Nanobody recognition of acyl carrier protein

Acyl carrier protein presents a largely helical site where nonpolar side chains lie among aspartates and glutamates. A binder must cover the nonpolar surface while accommodating carboxylates that are costly to strip of water. All structures and binding effects described here are computed, not measured.

Target: MSRHQEIFKLVEGLIKDHKGSEYEVTLDLDLRKDLEVDSVDLMEYIIYLEEAYQIDIPDKDIDAMATVGDMVDYVLKKTSK

Starting nanobody: QVQLVESGGGLAQAGGSLRLSCAASGRTDGINLMAWFRQPPGKEREFVAAGRWSRDKTYYADSVKGRFTISRDNAKNTVYLQMNSLKPEDTAVYYCAATEKLTPSIFRNAAYWGQGTQVTVSS

Structure prediction before any mutation:
Amino acid sequence: MSRHQEIFKLVEGLIKDHKGSEYEVTLDLDLRKDLEVDSVDLMEYIIYLEEAYQIDIPDKDIDAMATVGDMVDYVLKKTSK
Amino acid sequence: QVQLVESGGGLAQAGGSLRLSCAASGRTDGINLMAWFRQPPGKEREFVAAGRWSRDKTYYADSVKGRFTISRDNAKNTVYLQMNSLKPEDTAVYYCAATEKLTPSIFRNAAYWGQGTQVTVSS
């Protein structure tokens, strides 16, 4: 499984834990408009990702993430080394 | 196993400041995250701020960014919430919370909670 697929599966798991196991998660899913998570829920995802991958995600980068794909790409970039 | 005691609440004027403290006792060596929540009158409890001390990282709700600061005393198991530029909307019971492990629902299912301290901000 590629690193992109591994990161996506983890993010998918976070969202399904919140929304239910039958909720469809795609890379194009908008974190705020389609997913409709509030700022607390998004922060929970961010903290979990930071711990799982041992990275720090500053607020400006969180604000710039629009979709699930953006979140996966961000983590992939931050863990490339 | 872990007990949390809040203090520092009280009455403040709009634009004023208060500093809340949360003292942790017991088996605190496993605590990963400490946080502040508040419950405004007639509303659900909401997240205010959190600190993850192993990575020296803090988190804030949008409604308090730039006004509130969470910090820790390195010599004590105490976390603080410095509240500046207070507004009447900040009126609430403030709770300290702590958790040992990070799970997807960490703010909803914190392992330990304090009794709360009342903050009232008048105009």
């Amino acid at each position: 499984m590629s690193r992109h697929q591994e990161i996506f599966k983890l993010v998918e798991g976070l969202i399904k834990d919140h929304k239910g196991s039958e909720y469809e998660v795609t890379l194009d899913l908008d974190l705020r408009k389609d997913l409709e998570v509030d700022s607390v829920d998004l922060m929970e995802y961010i903290i979990y990702l930071e711990e799982a991958y041992q990275i720090d995600i500053p607020d400006k980068d969180i604000d710039a993430m629009a979709t699930v794909g953006d979140m996966v790409d961000y983590v992939l970039k931050k863990t490339s080394k | 196993q872990v007990q949390l005691v809040e203090s520092g609440g009280g009455l403040a004027q709009a634009g004023g400041s208060l500093r809340l403290s949360c003292a942790a006792s017991g088996r605190t060596d496993g605590i990963n995250l400490m946080a502040w929540f508040r419950q405004p009158p007639g509303k659900e409890r909401e997240f205010v701020a959190a600190g993850r001390w192993s990575r020296d990282k803090t988190y804030y709700a949008d409604s308090v960014k730039g006004r509130f600061t969470i910090s820790r005393d390195n010599a004590k198991n105490t976390v603080y919430l410095q509240m500046n530029s207070l507004k009447p909307e900040d009126t609430a019971v403030y709770y300290c919370a702590a958790t040992e492990k990070l799970t997807p629902s960490i703010f909803r299912n914190a392992a330990y909670w304090g009794q709360g301290t009342q903050v009232t901000v008048s105009s």

Numbering runs sequentially along each chain, not by an antibody convention. Initially, nanobody Phe107 in CDR3 lies across target Val40, Met43, Glu44 and Ile47, while CDR2 meets target Glu50 and Asp56. Every mutation is in the nanobody, and each variant is compared with the reference, the best design so far.

Variant 1. K57N replaces a CDR2 lysine that pairs with target Glu50 and hydrogen-bonds to the target's Ile57 backbone. Predicted binding is unchanged, and the reference stays. Asparagine exchanges both contacts for a hydrogen bond to target Asp56, and nanobody Arg52 also releases Glu50. A positive charge here seems dispensable.

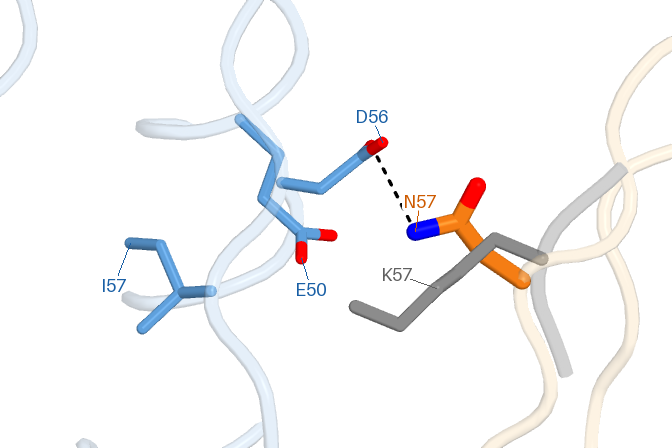
K57N beside target Glu50, Asp56 and Ile57, with the old side chain gray, the new one orange and the target blue. Here and below, any dashes link polar atoms that lie close in one sampled model; the text goes by what most predictions agree on, which may be fewer bonds.

Variant 2. S105R changes a CDR3 serine that only grazes target Asp17 and Glu44. The predicted effect is positive, making this the reference. Arginine rests against target His18 and forms salt bridges with Asp41 and Glu44, probably because its long chain and broad guanidinium span carboxylates that serine cannot.

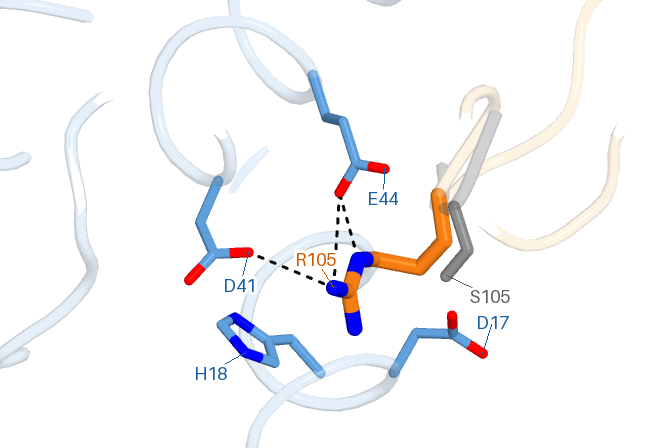
S105R with target Asp17, His18, Asp41 and Glu44.

Variant 3. R55K and L102V come together. In CDR2, Arg55 contacts target Gln54 and Ile55 and pairs with Asp56; in CDR3, Leu102 leans on target Glu51. Predicted binding holds level, and neither is kept. Lysine merely brushes Gln54, whereas valine adds packing on target Ile47 and Tyr48, so opposing effects may cancel.

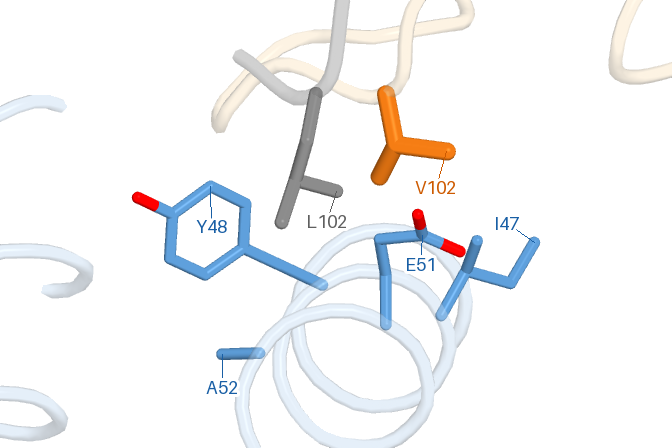
L102V with target Ile47, Tyr48 and Glu51.

Variant 4. K57R substitutes for the lysine that holds target Glu50 and the Ile57 backbone. The model finds no real difference, so the reference stands. Arginine preserves both contacts and reaches target Asp59, but an extra salt bridge may barely repay its cost in desolvation.

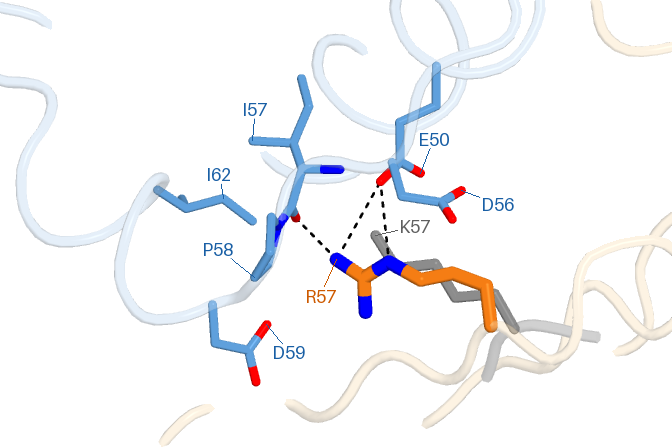
K57R with target Glu50, Asp56, Ile57 and Asp59.

Variant 5. P104F and R105S alter CDR3, where Pro104 sits against target Leu14 and Tyr48, and Arg105 bridges target Asp41 and Glu44. This variant is less likely to bind, by the model. Phenylalanine lies instead on target His18, Asp41 and Tyr45, and serine makes only a backbone hydrogen bond to Glu44. Losing the arginine probably hurts, given variant 2, but the proline's share is unresolved.

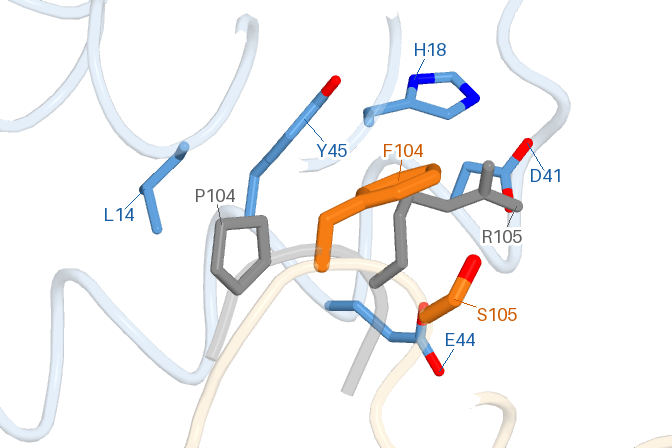
P104F and R105S with target Leu14, His18, Asp41, Glu44 and Tyr45, the old binder overlaid on the new pose.

Variant 6. T103S removes a methyl group from a CDR3 threonine that skims target Tyr48. The predicted effect is neutral, and threonine stays. Serine makes the same marginal contact, suggesting that the methyl contributes little.

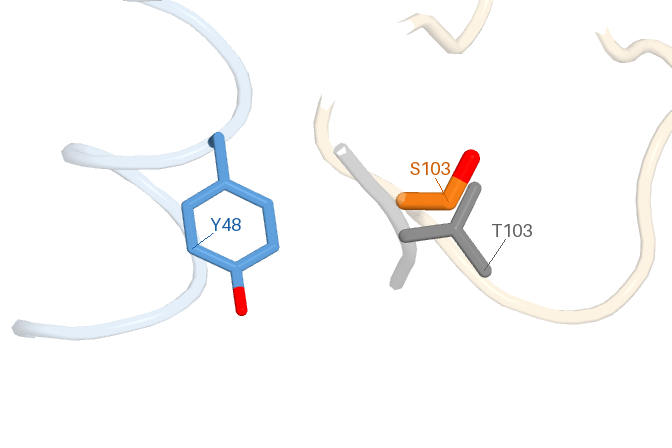
T103S beside target Tyr48.

Variant 7. M34I accompanies K57R. Met34 in CDR1 has no lasting target contact, while Lys57 engages target Glu50 and the Ile57 backbone. Predicted binding is improved, and both enter the reference. Arginine keeps those contacts and lies against target Asp56; Ile34 stays off the interface. Since K57R alone was neutral, Ile34 may help by supporting the loops, alone or with the arginine, but the contacts do not explain the gain.

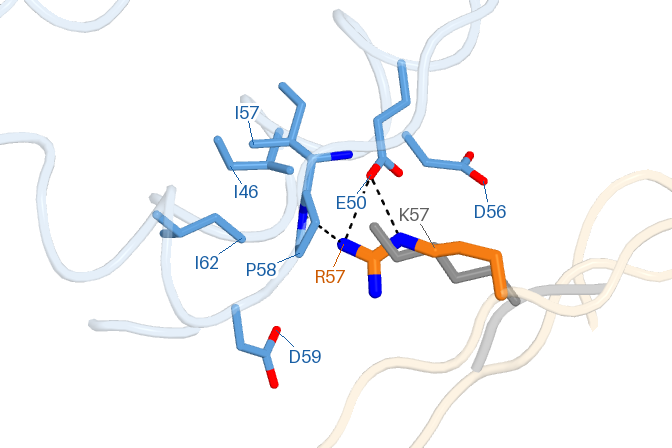
K57R with target Glu50, Asp56, Ile57 and Asp59.

Variant 8. R57K and R105S revert two arginines, the first engaging target Glu50 and Asp56, the second target His18, Asp41 and Glu44. The result is a predicted loss. Lysine retains the contacts at 57 and even pairs with Asp56, while serine offers just a hydrogen bond to target Asp17. Position 105 is the likelier cause, though it is not isolated here.

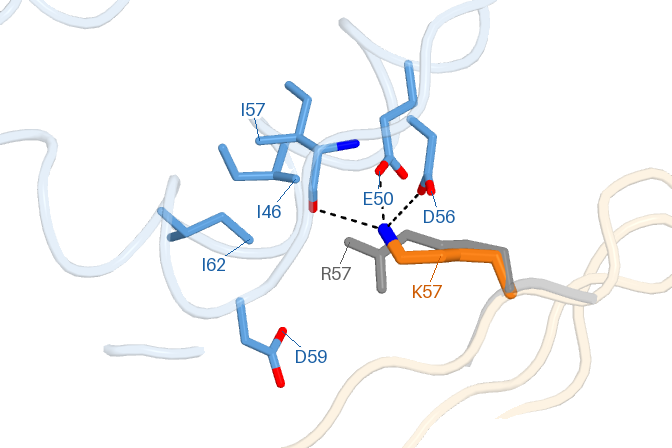
R57K with target Glu50, Asp56, Ile57 and Asp59.

Variant 9. R57E reverses the charge of the arginine that pairs with target Glu50 and rests on Asp56. Predicted binding is reduced. Glutamate sits close to both carboxylates. Because neutral asparagine was tolerated earlier, repulsion is a better explanation than the missing salt bridge alone.

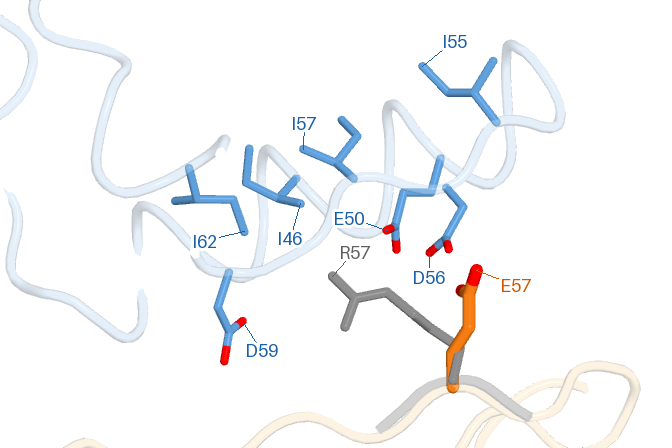
R57E with target Glu50, Asp56 and Asp59.

Variant 10. K takes the place of R in R105K, exchanging one cation for another where arginine touches target His18 and bridges Asp41 and Glu44. The predicted effect is negative. Lysine only brushes target Asp17, His18 and Glu44, forming neither salt bridge. Guanidinium's reach and multiple hydrogen-bond donors appear to matter beyond charge.

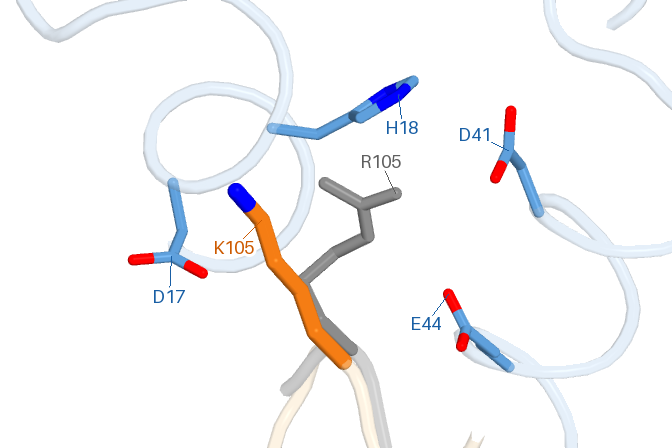
R105K with target Asp17, His18, Asp41 and Glu44.

Variant 11. R105L puts a hydrocarbon in place of the same arginine, the partner of target His18, Asp41 and Glu44. By the model, this variant is less likely to bind. Leucine packs against His18 and Glu44, but the salt bridges vanish and nanobody Pro104 leaves target Leu14. Nonpolar contact apparently cannot replace the ion pairs.

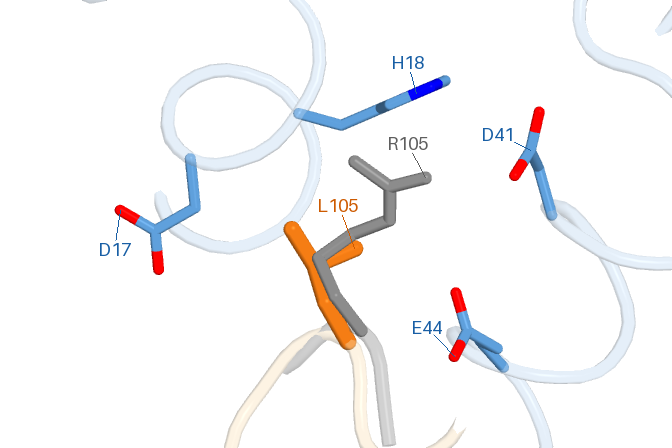
R105L with target Asp17, His18, Asp41 and Glu44.

Variant 12. I106Y enlarges a CDR3 residue that rests on target Ile47. A predicted loss follows. Tyrosine contacts target Glu44 and Ile47, and its backbone hydrogen-bonds to Glu44, yet neighboring Arg105 loses both salt bridges. The ring's bulk probably disturbs a more valuable interaction.

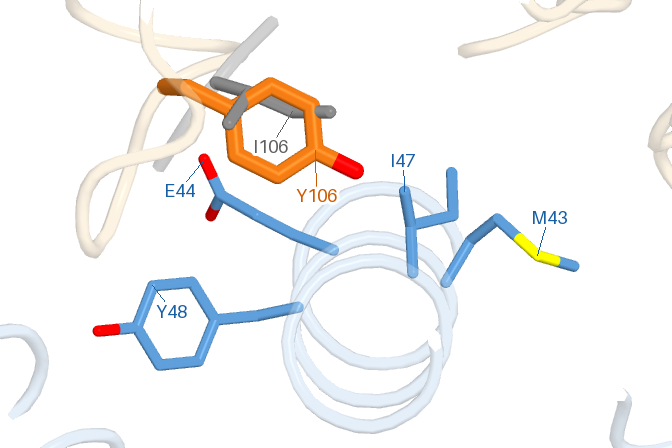
I106Y with target Met43, Glu44, Ile47 and Tyr48.

Variant 13. R55P replaces the CDR2 arginine paired with target Asp56. Predicted binding falls. Proline makes no persistent target contact. Lysine also gave up this salt bridge in variant 3, without a net penalty alongside L102V, so proline's restriction of the backbone may contribute too.

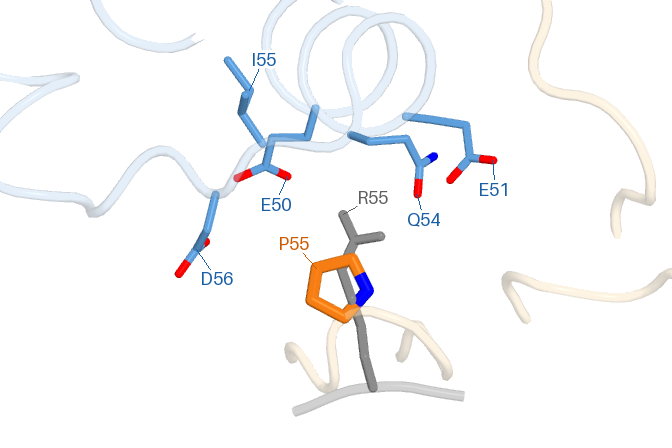
R55P with target Gln54, Ile55 and Asp56.

Variant 14. R52L and Y59N change two CDR2 residues. Arg52 pairs with target Glu50 and Glu51 and hydrogen-bonds to the Ile47 backbone; Tyr59 covers target Met43 and Ile47 and hydrogen-bonds to Glu50. Together, their predicted effect is negative. Leucine scarcely reaches Ile47, and asparagine keeps only Met43. Polar and nonpolar contacts disappear together, and either mutation could be responsible.

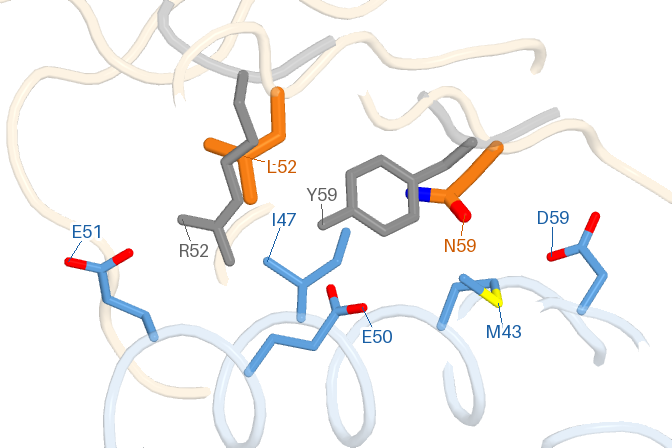
R52L and Y59N with target Met43, Ile47, Glu50 and Glu51.

Variant 15. Y59W alters only the tyrosine that lies on target Met43, Ile47 and Glu50. Predicted binding is reduced. Tryptophan still covers Met43 and Ile47 but loses both the packing and the hydrogen bond at Glu50. Tyrosine probably suits this boundary because it offers a ring to the nonpolar residues and a hydroxyl to the acid.

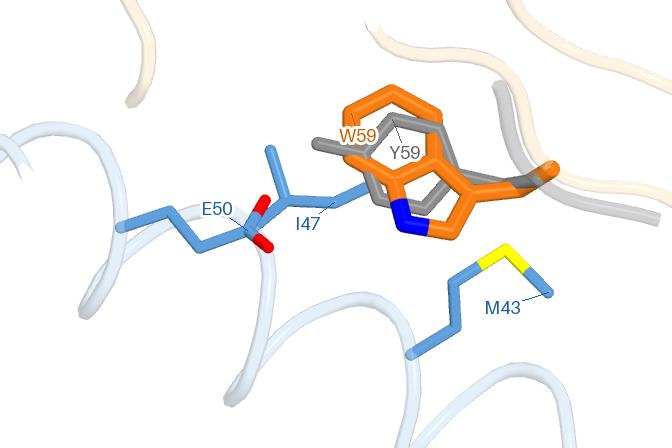
Y59W with target Met43, Ile47 and Glu50.

Variant 16. L102I shifts the branch point of the CDR3 leucine touching target Glu51. This brings a predicted gain and a new reference. Isoleucine packs on target Ile47, Tyr48 and Glu51, and nanobody Asn32 gains a hydrogen bond to Glu51. Branching near the backbone may fit this surface better; valine reached the same residues in variant 3, where R55K could have masked a benefit.

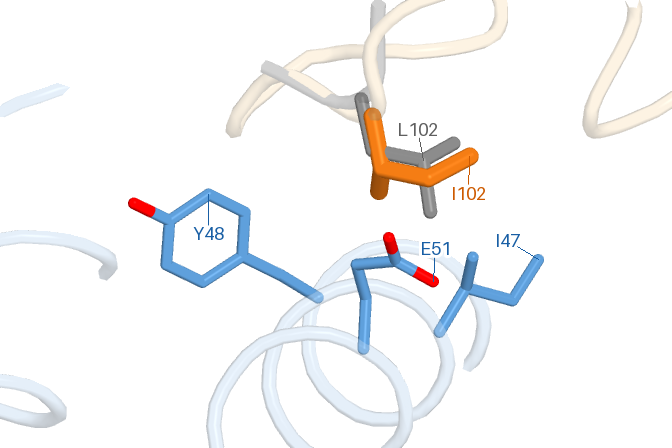
L102I with target Ile47, Tyr48 and Glu51.

Variant 17. I106V shortens an isoleucine that now only grazes target Glu44 and Ile47. The variant is more likely to bind, by the model, and becomes the reference. Valine settles against Ile47. Taken with the tyrosine result, this suggests a tight space that suits a compact side chain.

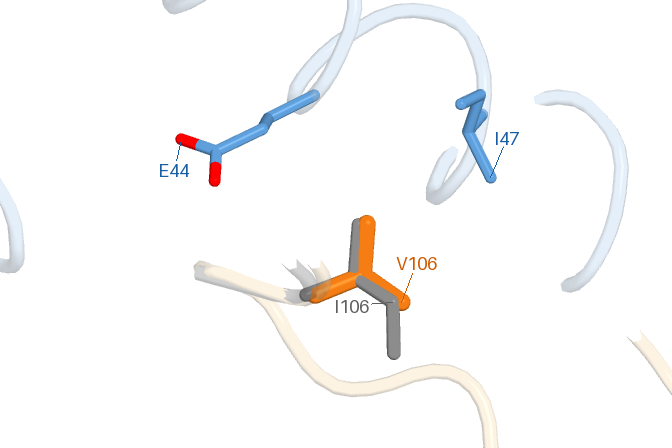
I106V with target Glu44 and Ile47.

The best design overall carries M34I, K57R, L102I, S105R and I106V. Its predicted binding is far better than that of the starting nanobody, and its interface is modelled with confidence.

Final nanobody: QVQLVESGGGLAQAGGSLRLSCAASGRTDGINLIAWFRQPPGKEREFVAAGRWSRDRTYYADSVKGRFTISRDNAKNTVYLQMNSLKPEDTAVYYCAATEKITPRVFRNAAYWGQGTQVTVSS

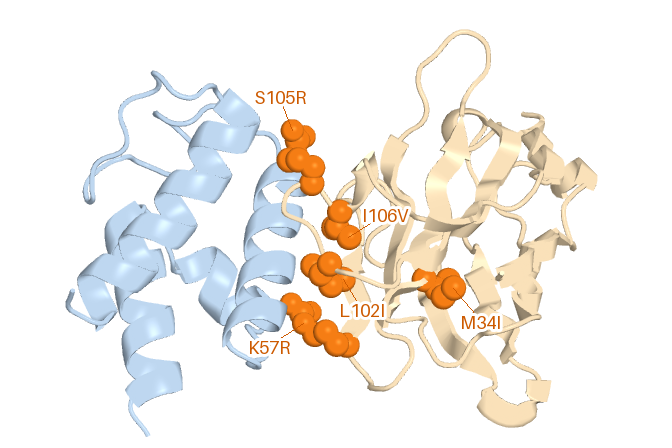
The final complex, with the target pale blue, the nanobody pale orange and side chains that differ from the start as orange spheres.

The predictions favor a closely fitted nonpolar center bordered by arginines. Nanobody Ile102, Val106, Phe107 and Tyr59 surround target Ile47, with isoleucine preferred to leucine at 102, a small branched side chain at 106 and tyrosine's hydroxyl directed at target Glu50. Nanobody Pro104 covers target Leu14 and Tyr48, and framework Phe47 covers target Val40 and Met43. Phe47, Phe107 and Arg108, which pairs with target Asp41, are never varied, so their importance rests on contacts alone.

At the border, the clearest preference is for arginine at 105, bridging target Asp41 and Glu44. Nanobody Arg52, Arg55 and Arg57 meet the acids Glu51, Asp56, Glu50 and Asp59 on the target, although position 57 appears more tolerant, and Arg57 shows a benefit only alongside Ile34. The model disfavors glutamate at 57, proline at 55, tryptophan at 59, a bulky ring at 106, and serine, lysine or leucine at 105.